# Designing a nanobody against a Thermococcus RNA-binding protein

Target, a Thermococcus RNA-binding protein (possibly one domain of it): MVVLVITCPPGREGDAILELEWALKRVRVRGTDWRGVLTAETPMSKEDAIKNLLSFETQALQRVVPLDTIVSADYDAIREEVLKLMKGKEGAFAVRARVRGNKRLSARELEIKLGSEIVEAFGLPVNLSDPDWTVVVEVFGKKAYVGALGRREMMKFEVKE

Starting nanobody, numbered sequentially along its chain: EVQLVESGGGLVQPGGSLRLSCAASGFTFSEYNMSWVRQAPGKGLEWVATILAEDDRRYYVDSVKGRFTISRDNAKKSLYLQMNSLRAEDTAVYYCARPGDSSDYNRRNRGGLHRGQGTLVTVSS

All structures and changes in binding described here were computed rather than measured.

## 1. G112→S

G112→S in CDR3 was predicted to be a wash, so the starting design remained the template, the best design so far. Serine, like glycine, only grazed target W22. Salt bridges appeared elsewhere, to target R35 and E57, without a net benefit.

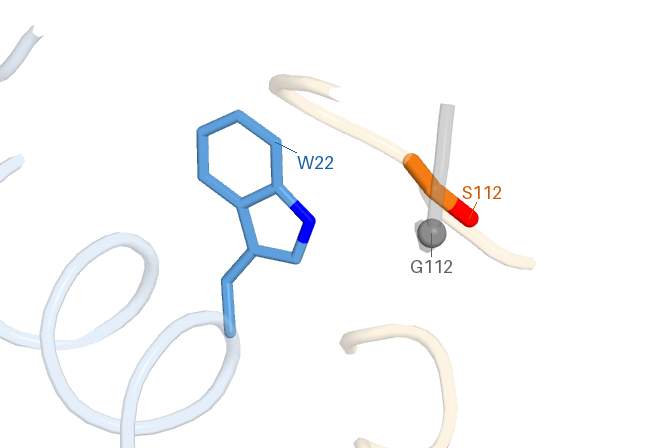
G112→S beside target W22, with the old side chain gray, the new one orange and target residues blue. Dashes in these pictures mark polar contacts in a single prediction; the description keeps to bonds found in a majority of the models.

## 2. Y59→P + Y105→F

The binder with Y59→P + Y105→F was predicted to fall far short of the template and had no reliable pose. In CDR2, Y59 had rested on target E13 and I17; in CDR3, Y105 had hydrogen-bonded to target N52 and the A23 backbone. Losing either the first ring or the second's hydroxyl could have mattered.

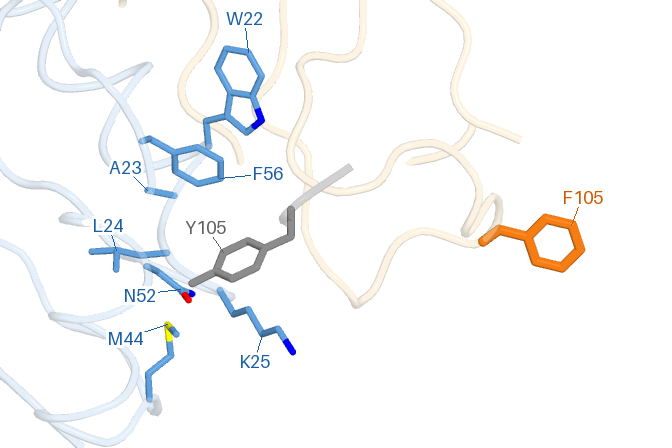
Y105→F overlaid on the earlier pose, near target W22, A23, N52 and F56.

## 3. Y59→K

With Y59→K installed, the nanobody was expected to be a far inferior binder. It could not be placed with confidence. Although lysine might have paired with target E13, its flexible, charged chain was probably a poor substitute for a ring against target I17.

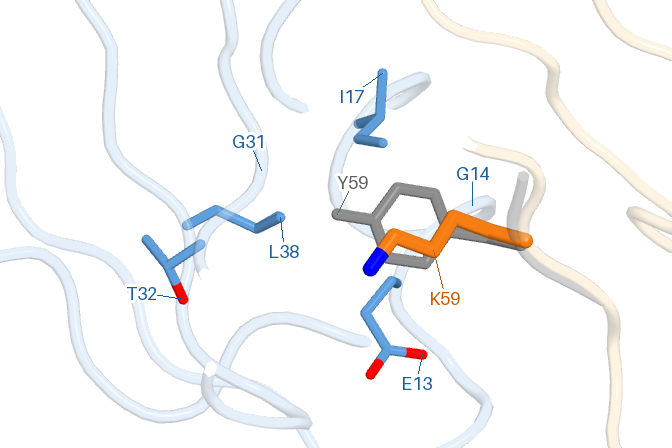
Y59→K overlaid on the earlier pose, near target E13, I17 and L38.

## 4. P99→A + G111→R

The P99→A + G111→R variant performed far better than the template in the prediction, and both CDR3 replacements were kept. A99 preserved proline's contact with target E21, while R111 had no stable partner where glycine had brushed target W22. Elsewhere, binder D62 formed a salt bridge with target R35, and binder R107 met target F56. Replacing proline and glycine may have reshaped the loop, but neither replacement could be credited alone.

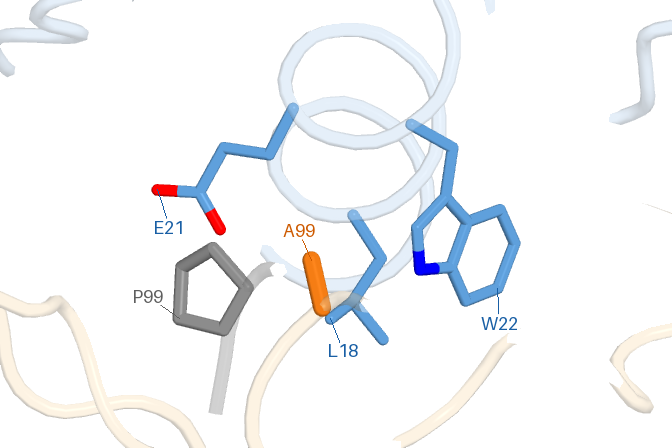
P99→A beside target L18, E21 and W22.

## 5. Y59→M + Y105→F

Y59→M + Y105→F brought a large predicted impairment. M59 still touched target E13 and I17 and added L38, while F105 lay against target W22 and F56, as Y105 did in the current template. Binder W47 lost target D15, but the contacts did not explain so large a drop.

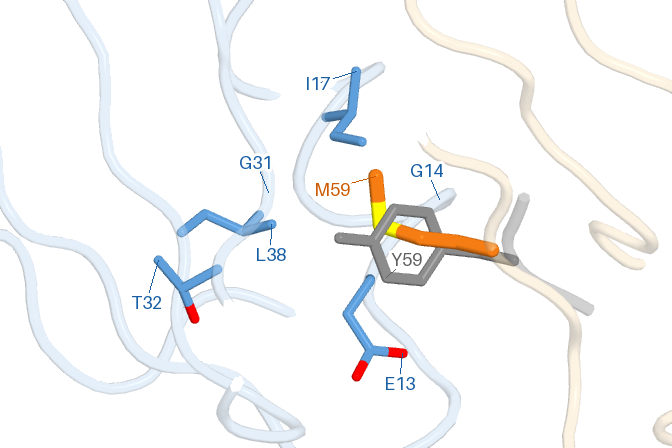
Y59→M beside target E13, I17 and L38.

## 6. N33→F

The binder with N33→F was predicted to underperform the template by a wide margin. This CDR1 position traded a hydrogen bond to target E21 for packing against I17, L18 and E21. Crowding a carboxylate with a nonpolar ring while removing its partner probably cost more than the packing returned.

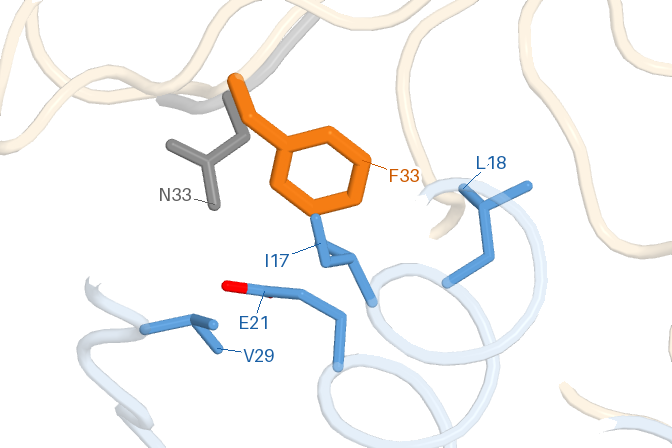
N33→F among target I17, L18, E21 and V29.

## 7. E54→D + A99→Y

With E54→D + A99→Y installed, binding was expected to be far weaker. In CDR2, the shorter D54 retained the salt bridges to target R28 and R30. Y99 reached target L18 as well as E21, but binder R107 and L113 lost target F56 and W22, respectively, suggesting a disturbed CDR3.

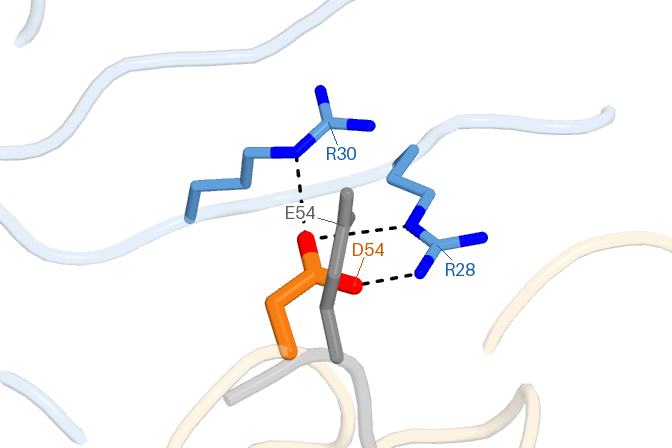
E54→D beside target R28 and R30.

## 8. N33→K + S102→Q

The N33→K + S102→Q variant fared far worse than the template in the calculation and had no trustworthy pose. N33 had hydrogen-bonded to target E21, whereas S102 in CDR3 had only skimmed target W22 and K25. Lysine may have been too long despite its complementary charge, though the two effects could not be separated.

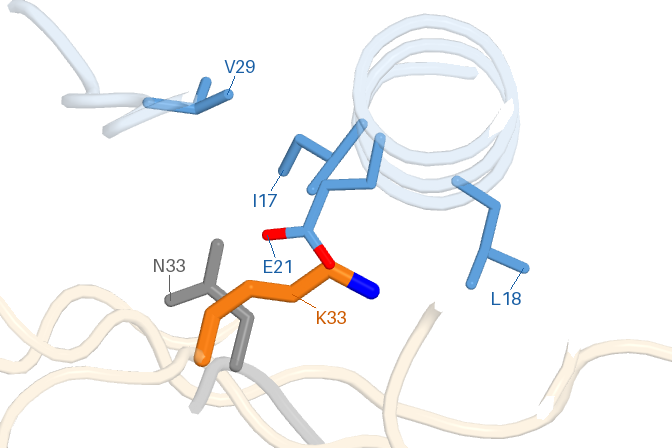
N33→K near target I17, L18, E21 and V29.

## 9. R107→K

R107→K in CDR3 was computed to be roughly neutral and was not kept. Arginine had lain against target S55 and F56 and hydrogen-bonded to the S55 backbone. Lysine made no lasting contact, suggesting that those interactions contributed little.

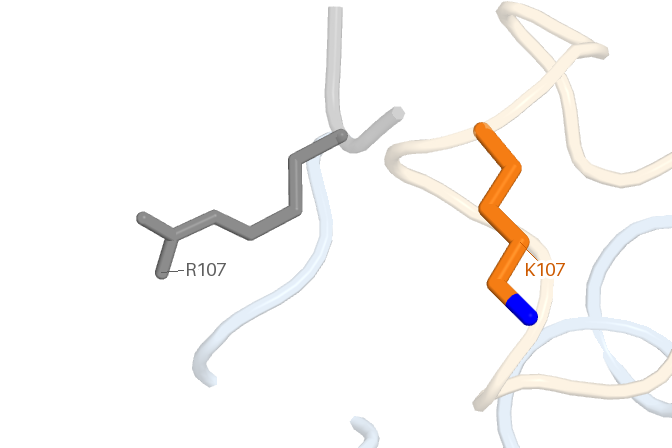
R107→K, with no target residue close enough to be drawn.

## 10. L52→Y + R107→M

The binder with L52→Y + R107→M was predicted to trail the template badly, and its placement was uncertain. L52 in CDR2 had leaned on target R30. Since binder R107's contacts had seemed dispensable, crowding by tyrosine was a plausible but unproven cause.

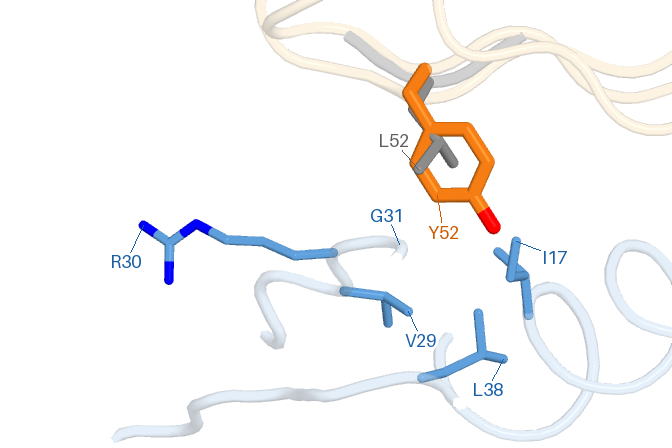
L52→Y overlaid on the earlier pose, near target I17, V29 and R30.

## 11. R57→L

With R57→L installed in CDR2, the nanobody was expected to bind much less well. Arginine had touched target G31 and T32, hydrogen-bonded to the T32 backbone and formed a salt bridge with D33. Leucine touched only G31. A wholly nonpolar side chain may have been ill suited to this polar stretch of the target.

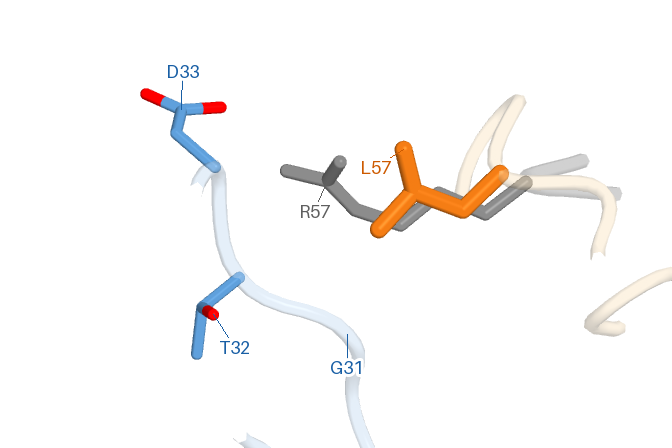
R57→L beside target G31, T32 and D33.

## 12. N33→H

The N33→H variant was modelled as on par with the template, so asparagine stayed. Histidine gave up the hydrogen bond to target E21, but made one to the V29 backbone and nestled against I17 and E21. One polar interaction may have compensated for the other.

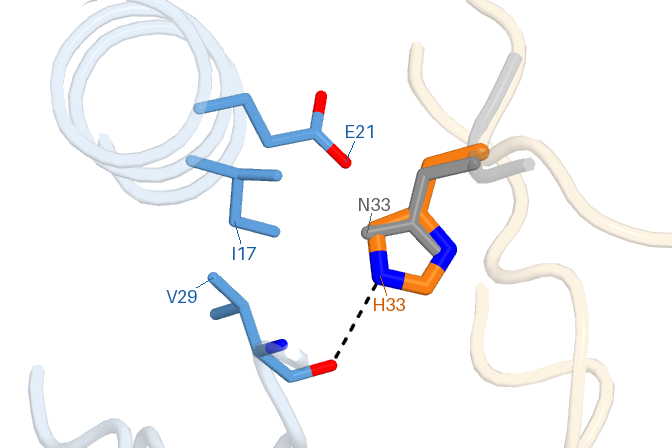
N33→H among target I17, E21 and V29.

## 13. N33→T

N33→T was a predicted impairment. Threonine kept the hydrogen bond to target E21 and added packing against I17 and E21, so the local contacts did not explain the decline. Binder W47 and L113 lost target R12 and W22, respectively, perhaps reflecting a shifted fit.

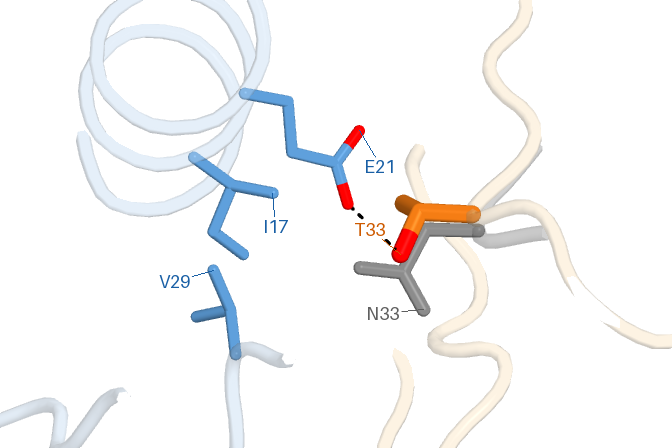
N33→T among target I17, E21 and V29.

## 14. A99→Y

The binder with A99→Y alone was predicted to fall far below the template. Tyrosine extended beyond target E21 to L18 and W22, yet binder R107 and L113 lost the same contacts as in variant 7. The ring probably displaced neighbouring parts of CDR3, and the setback did not require E54→D.

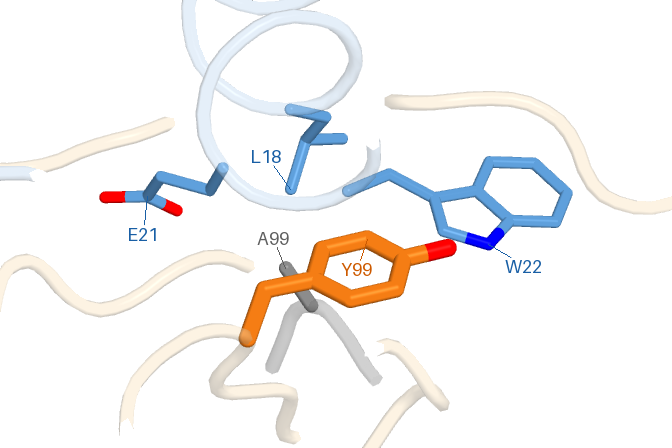
A99→Y beside target L18, E21 and W22.

## 15. N33→V + Y105→R

With N33→V + Y105→R installed, the nanobody was expected to be a much poorer binder. Valine touched target I17 and E21, but its side chain could not hydrogen-bond. Arginine only brushed target W22 and F56, where tyrosine had packed. Either loss, polar or aromatic, could have been responsible.

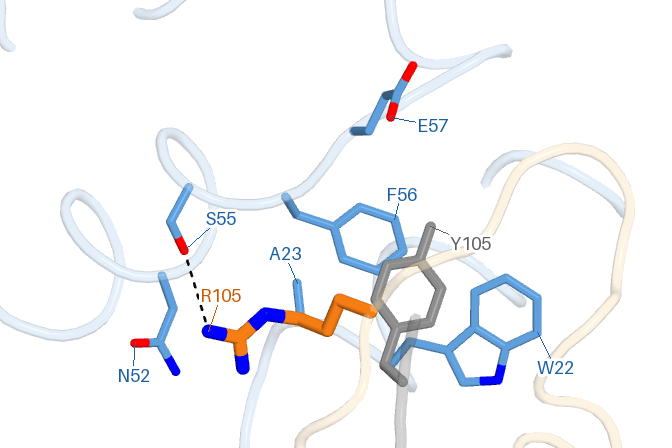
Y105→R near target W22, A23, N52 and F56.

## 16. Y59→D

The Y59→D variant performed far worse than the template in the prediction, with no dependable pose. Aspartate removed the ring that had covered target I17 and would have put negative charge near target E13, both probably unfavorable.

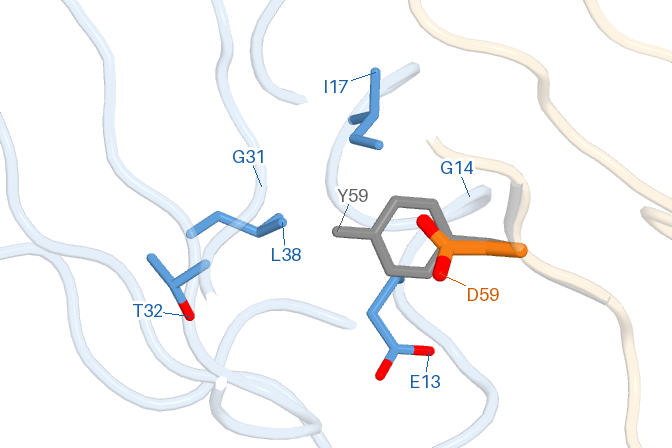
Y59→D overlaid on the earlier pose, near target E13, I17 and L38.

## 17. D56→G + S102→F

D56→G + S102→F gave a predicted improvement, and both entered the template. Position 56 in CDR2 had no stable target contact before or after. F102 settled against target L24 and K25, where serine had only grazed W22 and K25. Binder L52 also gained target I17 and V29, and binder D55 gained target R30. The added ring, a more flexible CDR2 or both may have helped.

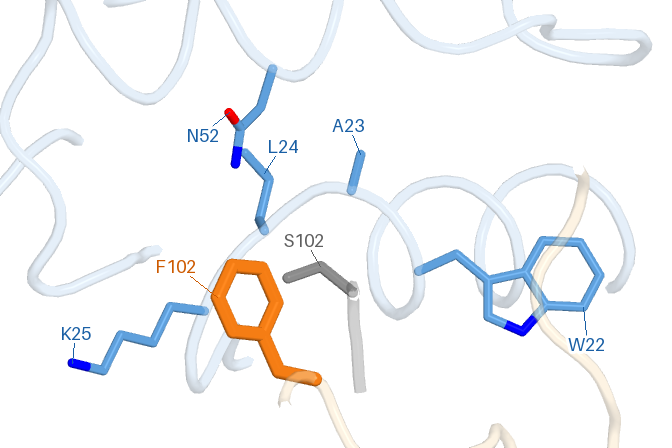
S102→F beside target W22, A23, L24 and K25.

## 18. R57→H

The binder with R57→H was predicted to outbind the template and replaced it. Like leucine earlier, histidine kept only target G31, giving up arginine's hydrogen bond and salt bridge, so local contacts did not explain the gain. Its polarity may have suited the site, and elsewhere binder R111 gained contact with target F56.

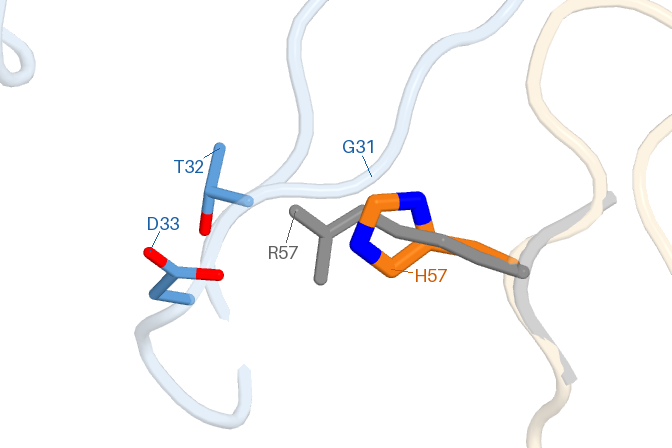
R57→H beside target G31, T32 and D33.

## The resulting design and the target's preferences

The best design combined D56→G + R57→H + P99→A + S102→F + G111→R. It had a confidently modelled interface and was predicted to bind far better than the start.

Final sequence: EVQLVESGGGLVQPGGSLRLSCAASGFTFSEYNMSWVRQAPGKGLEWVATILAEDGHRYYVDSVKGRFTISRDNAKKSLYLQMNSLRAEDTAVYYCARAGDFSDYNRRNRRGLHRGQGTLVTVSS

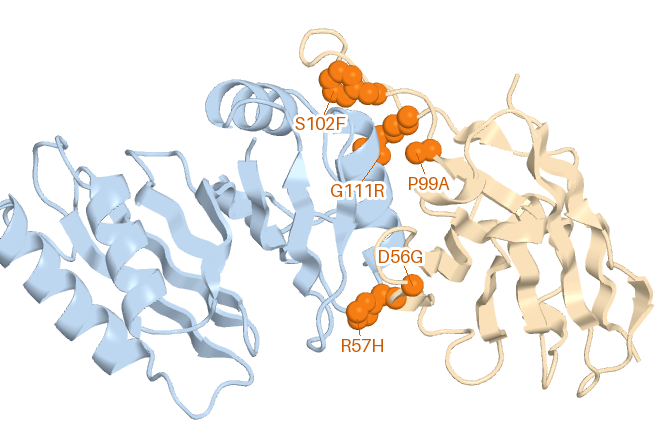
The whole final complex, with the target pale blue, the binder pale orange and side chains that differ from the start as orange spheres.

Along the target helix bearing E13, I17 and E21, the predictions favored tyrosine at binder position 59, hydrogen-bonding asparagine or histidine at 33, and a small residue such as alanine at 99. Near target R28 to G31, the favored binder had leucine at 52, acidic E54 pairing with the target's arginines, and histidine at 57. In CDR3 it had aromatic rings at 102 and 105, with R111 against target W22 and F56, although these positions were changed only alongside others. Binder position 107 tolerated lysine.

The predictions disfavored charge at binder position 59, a bulky ring at 99, leucine at 57, and phenylalanine or threonine at 33. Added packing often failed to improve predicted binding when it came at the expense of a hydrogen bond or neighbouring contacts.